# Substitutions in a minibinder against a PemK/MazF family toxin

The target was a type II toxin-antitoxin system PemK/MazF family toxin from the Terrabacteria group.

Target sequence: MSIDIGGVYRVDFPNRGGGELYGPHYAVVLSDIDPGDHTLLVAPITSKKPGRKYRGGITLNTHKYQHHPRYDKCFVYIRKIQEVDSKRLTFDKVPRLSSDGQPLYDRNGRNLFYKKYTKIYQLDDTDLALLRNKIKQVIPFDW

Starting binder sequence: MKIFTKIEEEKLPENLLFITAKDEKGRLVKIFKVLKTGLYEYYYQEDPDSDIFKITKDIKILN

All structures and binding outcomes below were predicted computationally rather than measured.

## Trial 1: F53V

The binder loop substitution F53V was predicted to impair binding. Phe53 had rested against the target's Lys93 and Pro95, and with valine the binder could not be placed reliably. The smaller side chain may have covered too little of this patch. The starting design remained the parent sequence.

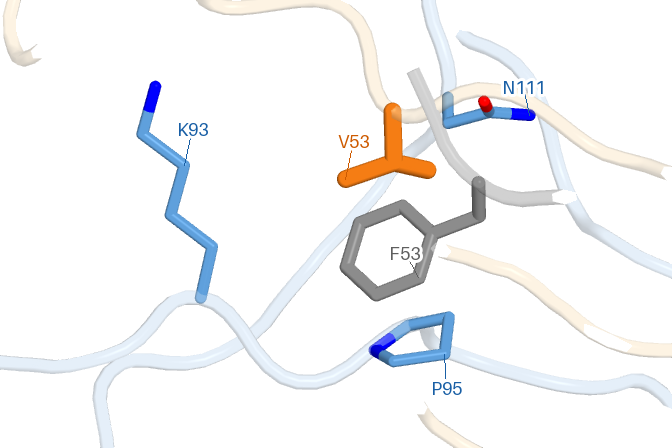
F53V near target Lys93, Pro95 and Asn111, with the old side chain gray, the new one orange and target residues blue. Here and below, any dashes link polar atoms that lie close in one sampled model; only those that persist from model to model count as bonds in the text.

## Trial 2: P13E and D51N

Together, P13E in the binder's first strand and D51N in a loop were expected to enhance affinity. Pro13 had only grazed the target's Tyr114, whereas Glu13 hydrogen-bonded to it. Asn51 replaced the aspartate's salt bridge to target Lys93 with a hydrogen bond, lay against Arg110 and formed a backbone-to-backbone hydrogen bond with Asn111.

Elsewhere, binder Tyr43 left target Leu97 and bonded to the Lys93 backbone. Binder Thr37 and Glu41 reached target Gly101 and Pro95, respectively, while binder Phe18 lost target Lys116. Neither substitution could be credited alone, and both entered the parent sequence.

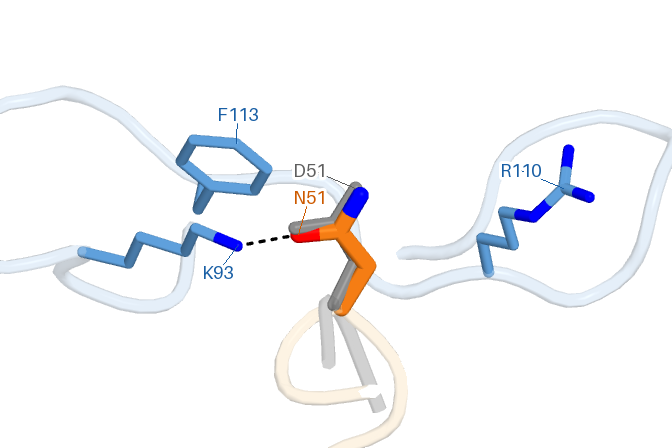
D51N near target Lys93, Arg110 and Phe113, with the old binder laid onto the new pose.

## Trial 3: I52V and F53Y

The adjacent loop substitutions I52V and F53Y gave a large predicted loss and were discarded. Ile52 had only brushed the target's Asn111, but Phe53 had contacted Lys93, Pro95 and Asn111, with a backbone hydrogen bond to the last. The variant had no dependable binding mode. An added hydroxyl may have fitted poorly, although the two effects were not separated.

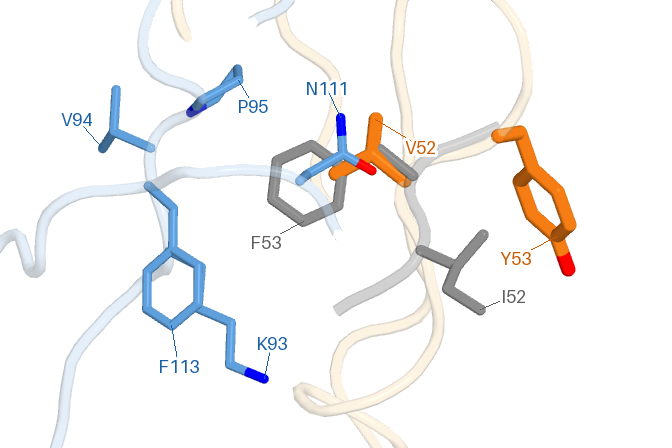
I52V and F53Y on the earlier pose, near target Lys93, Pro95, Asn111 and Phe113.

## Trial 4: F53V

On the parent sequence from trial 2, F53V was predicted to impair binding severely. The binder's position became uncertain, suggesting that this version relied on the ring's contacts with target Lys93, Pro95 and Asn111. Phe53 was retained.

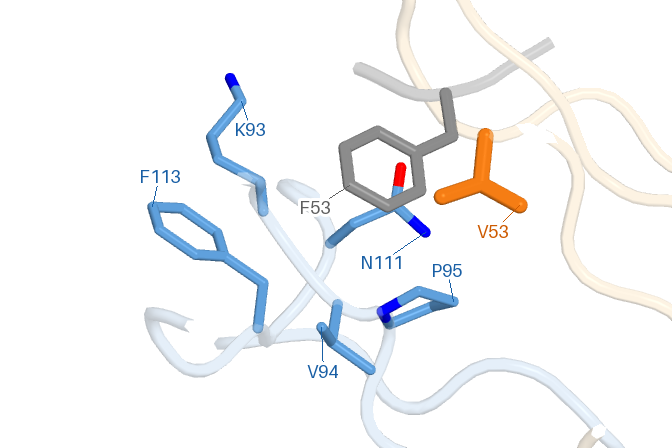
F53V near target Lys93, Val94, Pro95, Asn111 and Phe113.

## Trial 5: I52M and F53M

With I52M and F53M in the loop, the modelled interface deteriorated. Met52 made no persistent contact, Met53 only skimmed the target's Pro95 and Asn111, and binder Thr37 lost target Gly101. Flexible methionine apparently reproduced the ring's packing poorly. Neither substitution was kept.

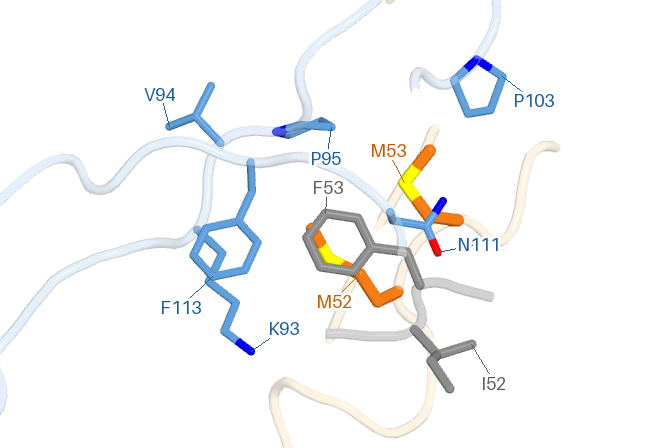
I52M and F53M near target Lys93, Pro95, Asn111 and Phe113.

## Trial 6: P48A

The loop substitution P48A was expected to reduce affinity and was rejected. Pro48 had no lasting target contact, and Ala48 touched target Lys93 only lightly. Binder Asn51 gained target Phe113 but lost its backbone bond with Asn111, and binder Thr37 left target Gly101. Removing proline's constraint may have shifted the loop unfavorably in this background.

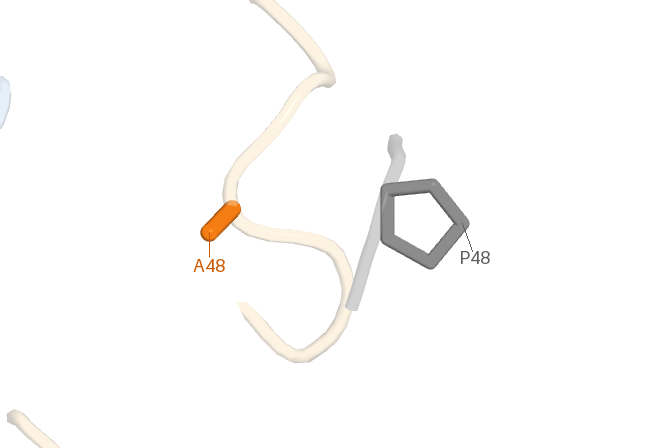
P48A, with the old binder laid onto the new pose and no target residue close enough to draw.

## Trial 7: F32Y and N51R

Combining F32Y in the third strand with N51R in the loop produced a large predicted loss, and both were dropped. Phe32 had covered the target's Val94 and Pro95, while Asn51 had engaged Lys93, Arg110 and Asn111. No reliable complex was obtained. A hydroxyl beside nonpolar residues, or a positive charge beside lysine and arginine, could each have contributed.

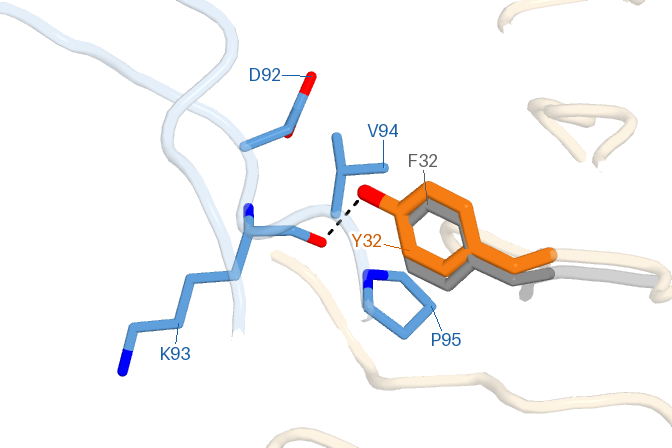
F32Y near target Asp92, Lys93, Val94 and Pro95.

## Trial 8: F32W

F32W was expected to reduce affinity sharply, so Phe32 stayed. With tryptophan in the third strand, the model could not settle the binder's placement. The larger indole was probably a poor fit against the target's Val94 and Pro95.

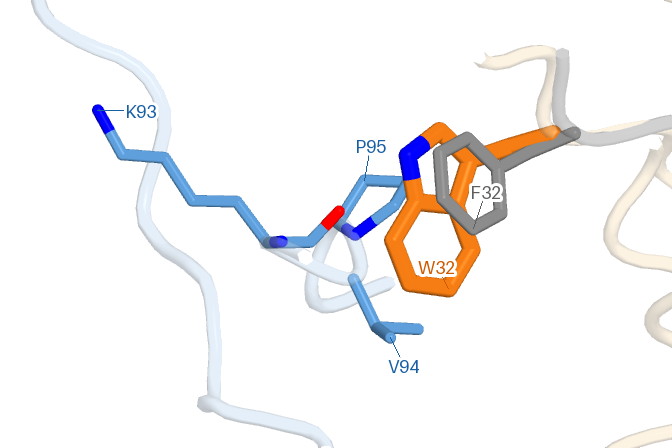
F32W on the earlier pose, near target Lys93, Val94 and Pro95.

## Trial 9: K36R

The conservative loop substitution K36R led to a predicted loss and was not kept. Like lysine, Arg36 hydrogen-bonded to the backbone of target Ser99 and lay against Asp100, so local contacts did not explain the outcome. Elsewhere, binder Phe18 regained target Lys116 and binder Asp49 formed a salt bridge with target Lys93. However, binder Val34 and Thr37 lost target Leu97 and Gly101, respectively, and the binder's Asn51 lost its backbone bond.

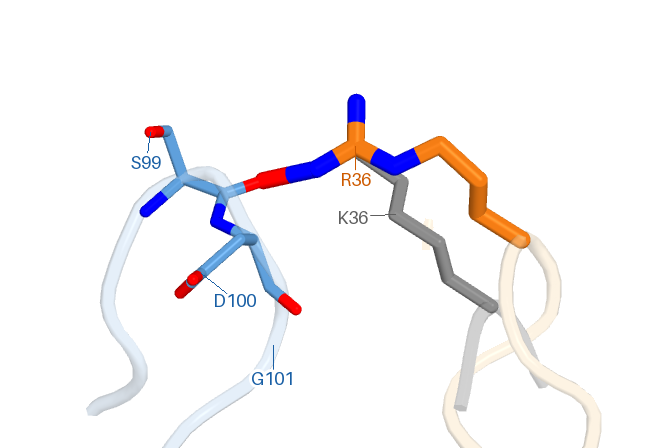
K36R near target Ser99, Asp100 and Gly101.

## Trial 10: V34S

The modelled interface deteriorated markedly with V34S in the third strand. Val34 had sat against the target's Leu97 and Gly101, and serine left the binding mode unresolved. A small polar side chain presumably supplied less nonpolar surface and supported the strand less well. Valine was retained.

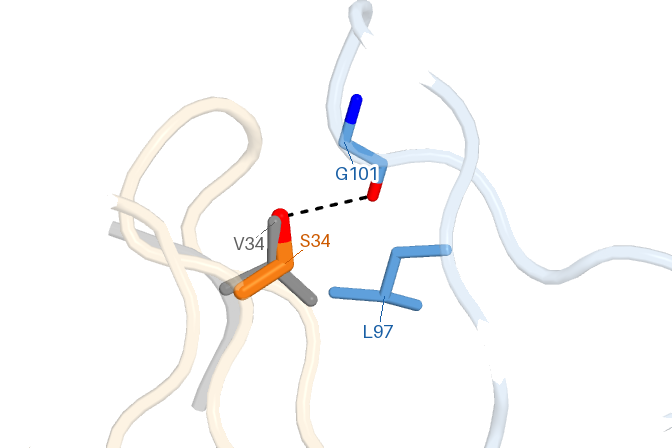
V34S near target Leu97 and Gly101.

## Trial 11: F32Y and E41R

F32Y, paired with E41R in the fourth strand, was predicted to impair binding. Phe32 and Glu41 had both contacted the target's Pro95, along with Val94 and Pro103, respectively. The variant could not be positioned with confidence and was discarded. Tyrosine and arginine may both have suited this nonpolar surface poorly, but neither was tested alone.

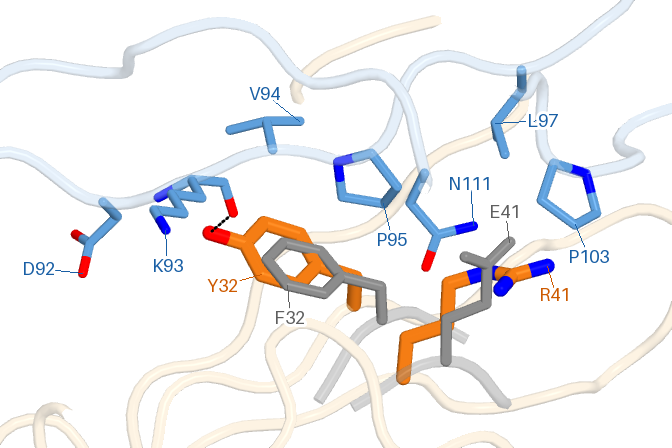
F32Y and E41R near target Val94, Pro95, Leu97 and Pro103.

## Trial 12: E8S

E8S in the first strand gave a predicted gain and joined the parent sequence. Neither glutamate nor serine made sustained contact with the target. Binder Asn51 newly packed against target Phe113, but the contacts did not show how the substitution produced the gain.

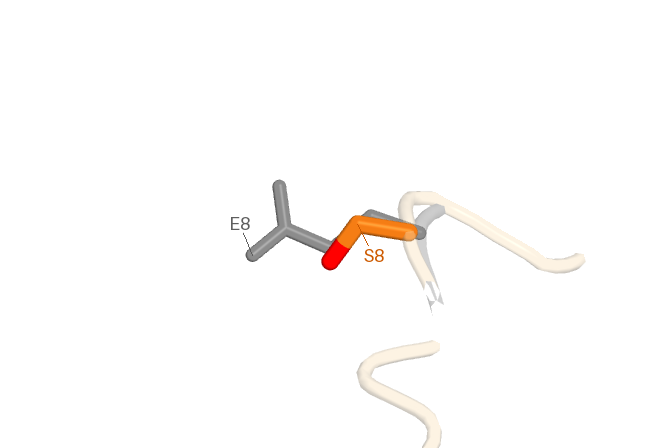
E8S, with no target residue close enough to draw.

## Trial 13: F53V

In the Ser8 background, F53V was expected to reduce affinity greatly. Val53 still touched the target's Asn111 but lacked phenylalanine's backbone bond to it and its contacts with Lys93 and Pro95. Binder Asn51 lost its own backbone bond and target Phe113, and binder Thr37 lost target Gly101. The loop appeared to have loosened, and Phe53 was kept.

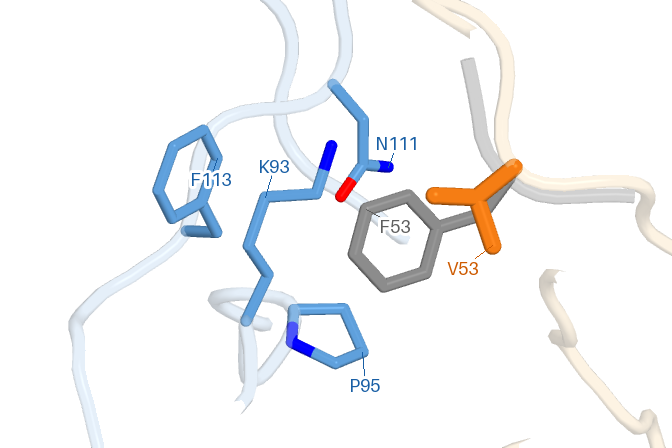
F53V near target Lys93, Pro95, Asn111 and Phe113.

## Trial 14: N51L and F53Q

A large predicted loss followed the loop substitutions N51L and F53Q, and neither was adopted. No trustworthy complex emerged. Leucine could not supply the side-chain hydrogen bonding that Asn51 offered target Lys93, while glutamine put a polar group where Phe53 had met target Pro95. Either could have been responsible.

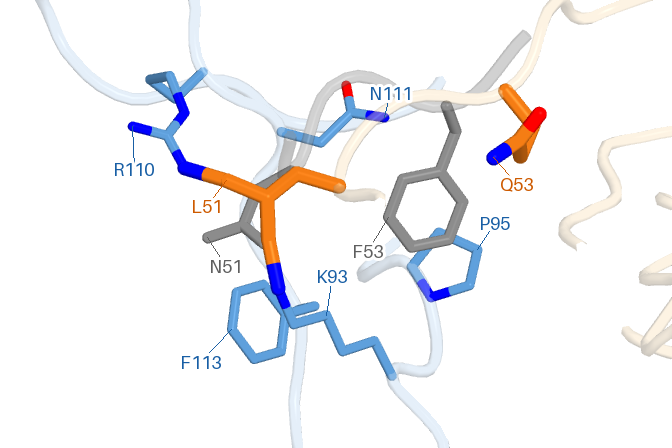
N51L and F53Q near target Lys93, Pro95, Arg110, Asn111 and Phe113.

## Trial 15: E41L

The modelled interface improved with E41L in the fourth strand, which was carried forward. Leu41 contacted the same target residues as glutamate, Pro95 and Pro103, and binder Phe32 additionally reached target Lys93. Leucine probably matched the nonpolar proline rings better and avoided the cost of partly burying a charge.

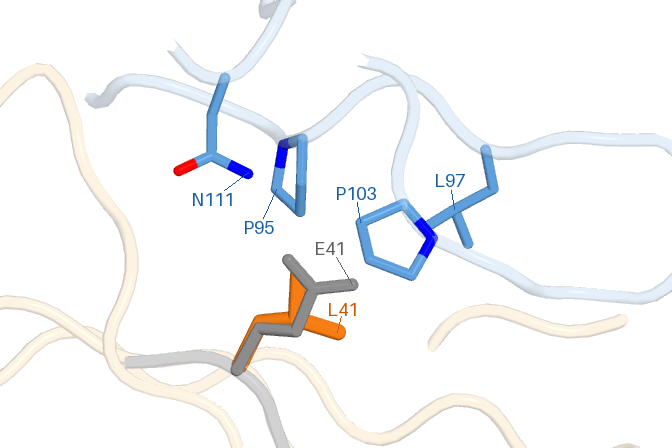
E41L near target Pro95, Leu97, Pro103 and Asn111.

## Trial 16: P48A and F53V

The loop substitutions P48A and F53V were together predicted to improve binding, and both entered the parent sequence. Unlike proline, alanine has a backbone NH, and Ala48 formed a backbone hydrogen bond with target Lys93. Val53 gave up the ring's contact with Lys93 but kept target Pro95, Asn111 and Phe113, including the backbone bond to Asn111.

Binder Tyr43 gained target Phe113, whereas binder Phe32, Val34 and Lys36 lost their links to target Lys93, Leu97 and Ser99, respectively. Each substitution had been unfavorable alone in earlier backgrounds. The gain may therefore have depended on their pairing, on the recently added Leu41, or on both.

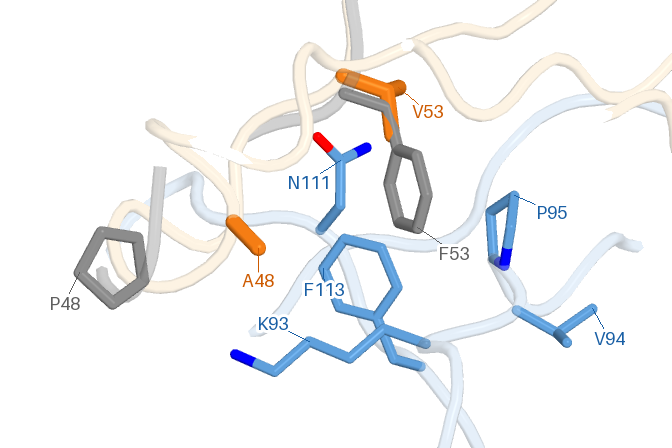
P48A and F53V near target Lys93, Pro95, Asn111 and Phe113.

## Trial 17: V34E

V34E in the third strand was predicted to impair binding heavily and was rejected. Val34 had rested on the target's Gly101, and with glutamate the binder's location was uncertain. As with serine, lost nonpolar packing was a plausible cause, perhaps compounded by repulsion from target Asp100.

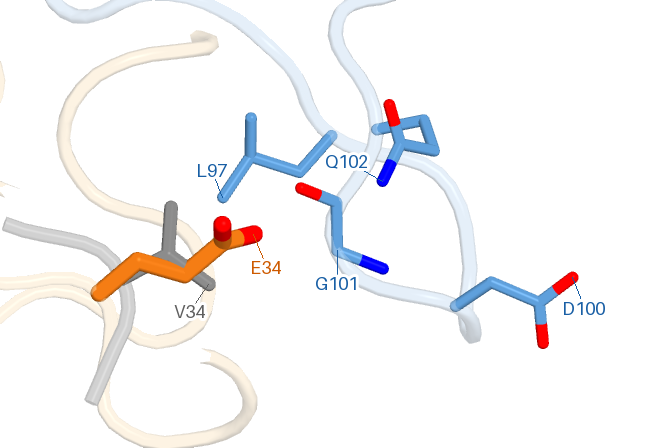
V34E on the earlier pose, near target Leu97, Asp100, Gly101 and Gln102.

## Trial 18: Y43F

Y43F in the fourth strand caused a large predicted loss. Tyr43 had hydrogen-bonded to the backbone of target Lys93 and packed against Lys93 and Phe113, whereas Phe43 only grazed them. The binder shifted, and its Asn51 lost the backbone bond with target Asn111. The hydroxyl thus appeared to anchor the interface, and tyrosine was retained.

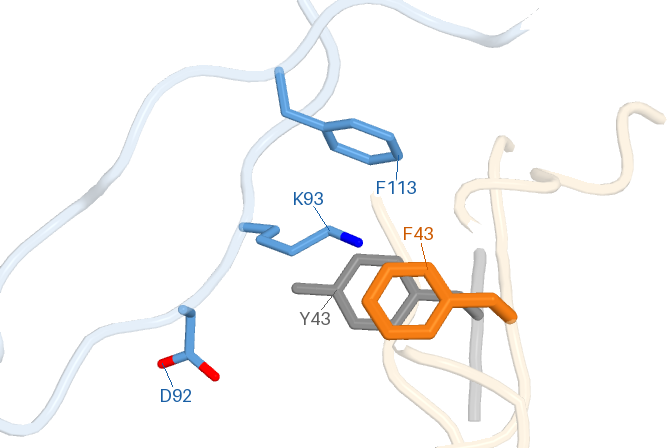
Y43F near target Asp92, Lys93 and Phe113.

## Trial 19: A48Q and S50G

With A48Q and S50G in the loop, the modelled interface deteriorated substantially, and both were discarded. Gln48 lost alanine's backbone bond to target Lys93. Gly50 formed one instead, where serine had only brushed target Arg110. However, binder Asn51 lost its hydrogen bonds to target Lys93 and Asn111, and binder Tyr43 left target Phe113. The loop had probably rearranged, through either substitution or both.

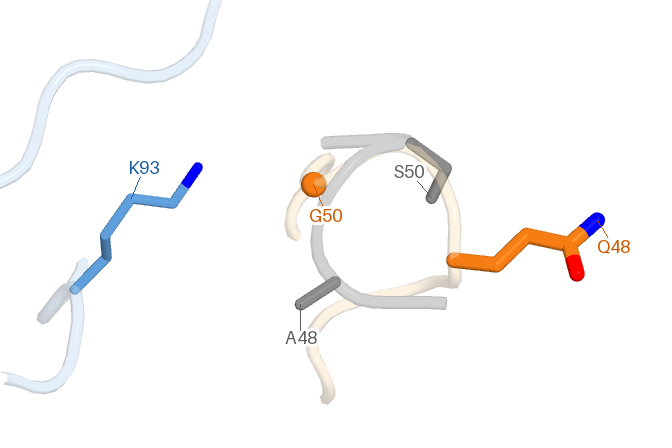
A48Q and S50G near target Lys93, with the old binder laid onto the new pose.

## Final design and what the predictions favor

The best design came from trial 16 and carried E8S, P13E, E41L, P48A, D51N and F53V. Its interface was modelled with confidence, and its predicted binding was far better than that of the starting design.

Final binder sequence: MKIFTKISEEKLEENLLFITAKDEKGRLVKIFKVLKTGLYLYYYQEDADSNIVKITKDIKILN

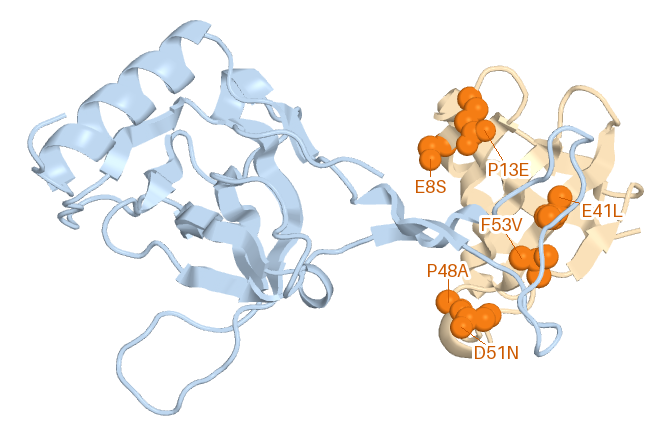
The final complex, with the target pale blue, the binder pale orange and side chains that differ from the start as orange spheres.

The predictions favored a nonpolar center over the target's Val94, Pro95, Gly101 and Pro103, supplied by binder Leu12, Phe32, Val34, Leu41 and Val53. At position 53, valine was favorable only alongside Ala48 and Leu41, and phenylalanine was otherwise preferred.

Beside this center, the model favored hydrogen bonds to target Lys93 and Asn111, from the binder's Tyr43 hydroxyl and its loop residues Ala48, Asn51 and Val53. Binder Glu13 bonded to target Tyr114. Binder Glu10 and Lys30 formed salt bridges with target Lys116 and Asp92, respectively, and binder Phe18 packed against both, although these three positions were never varied.

The predictions argued against enlarging Phe32, placing polar or charged side chains at position 34, removing the Tyr43 hydroxyl, or altering the loop in ways that broke the hydrogen bonds of Asn51.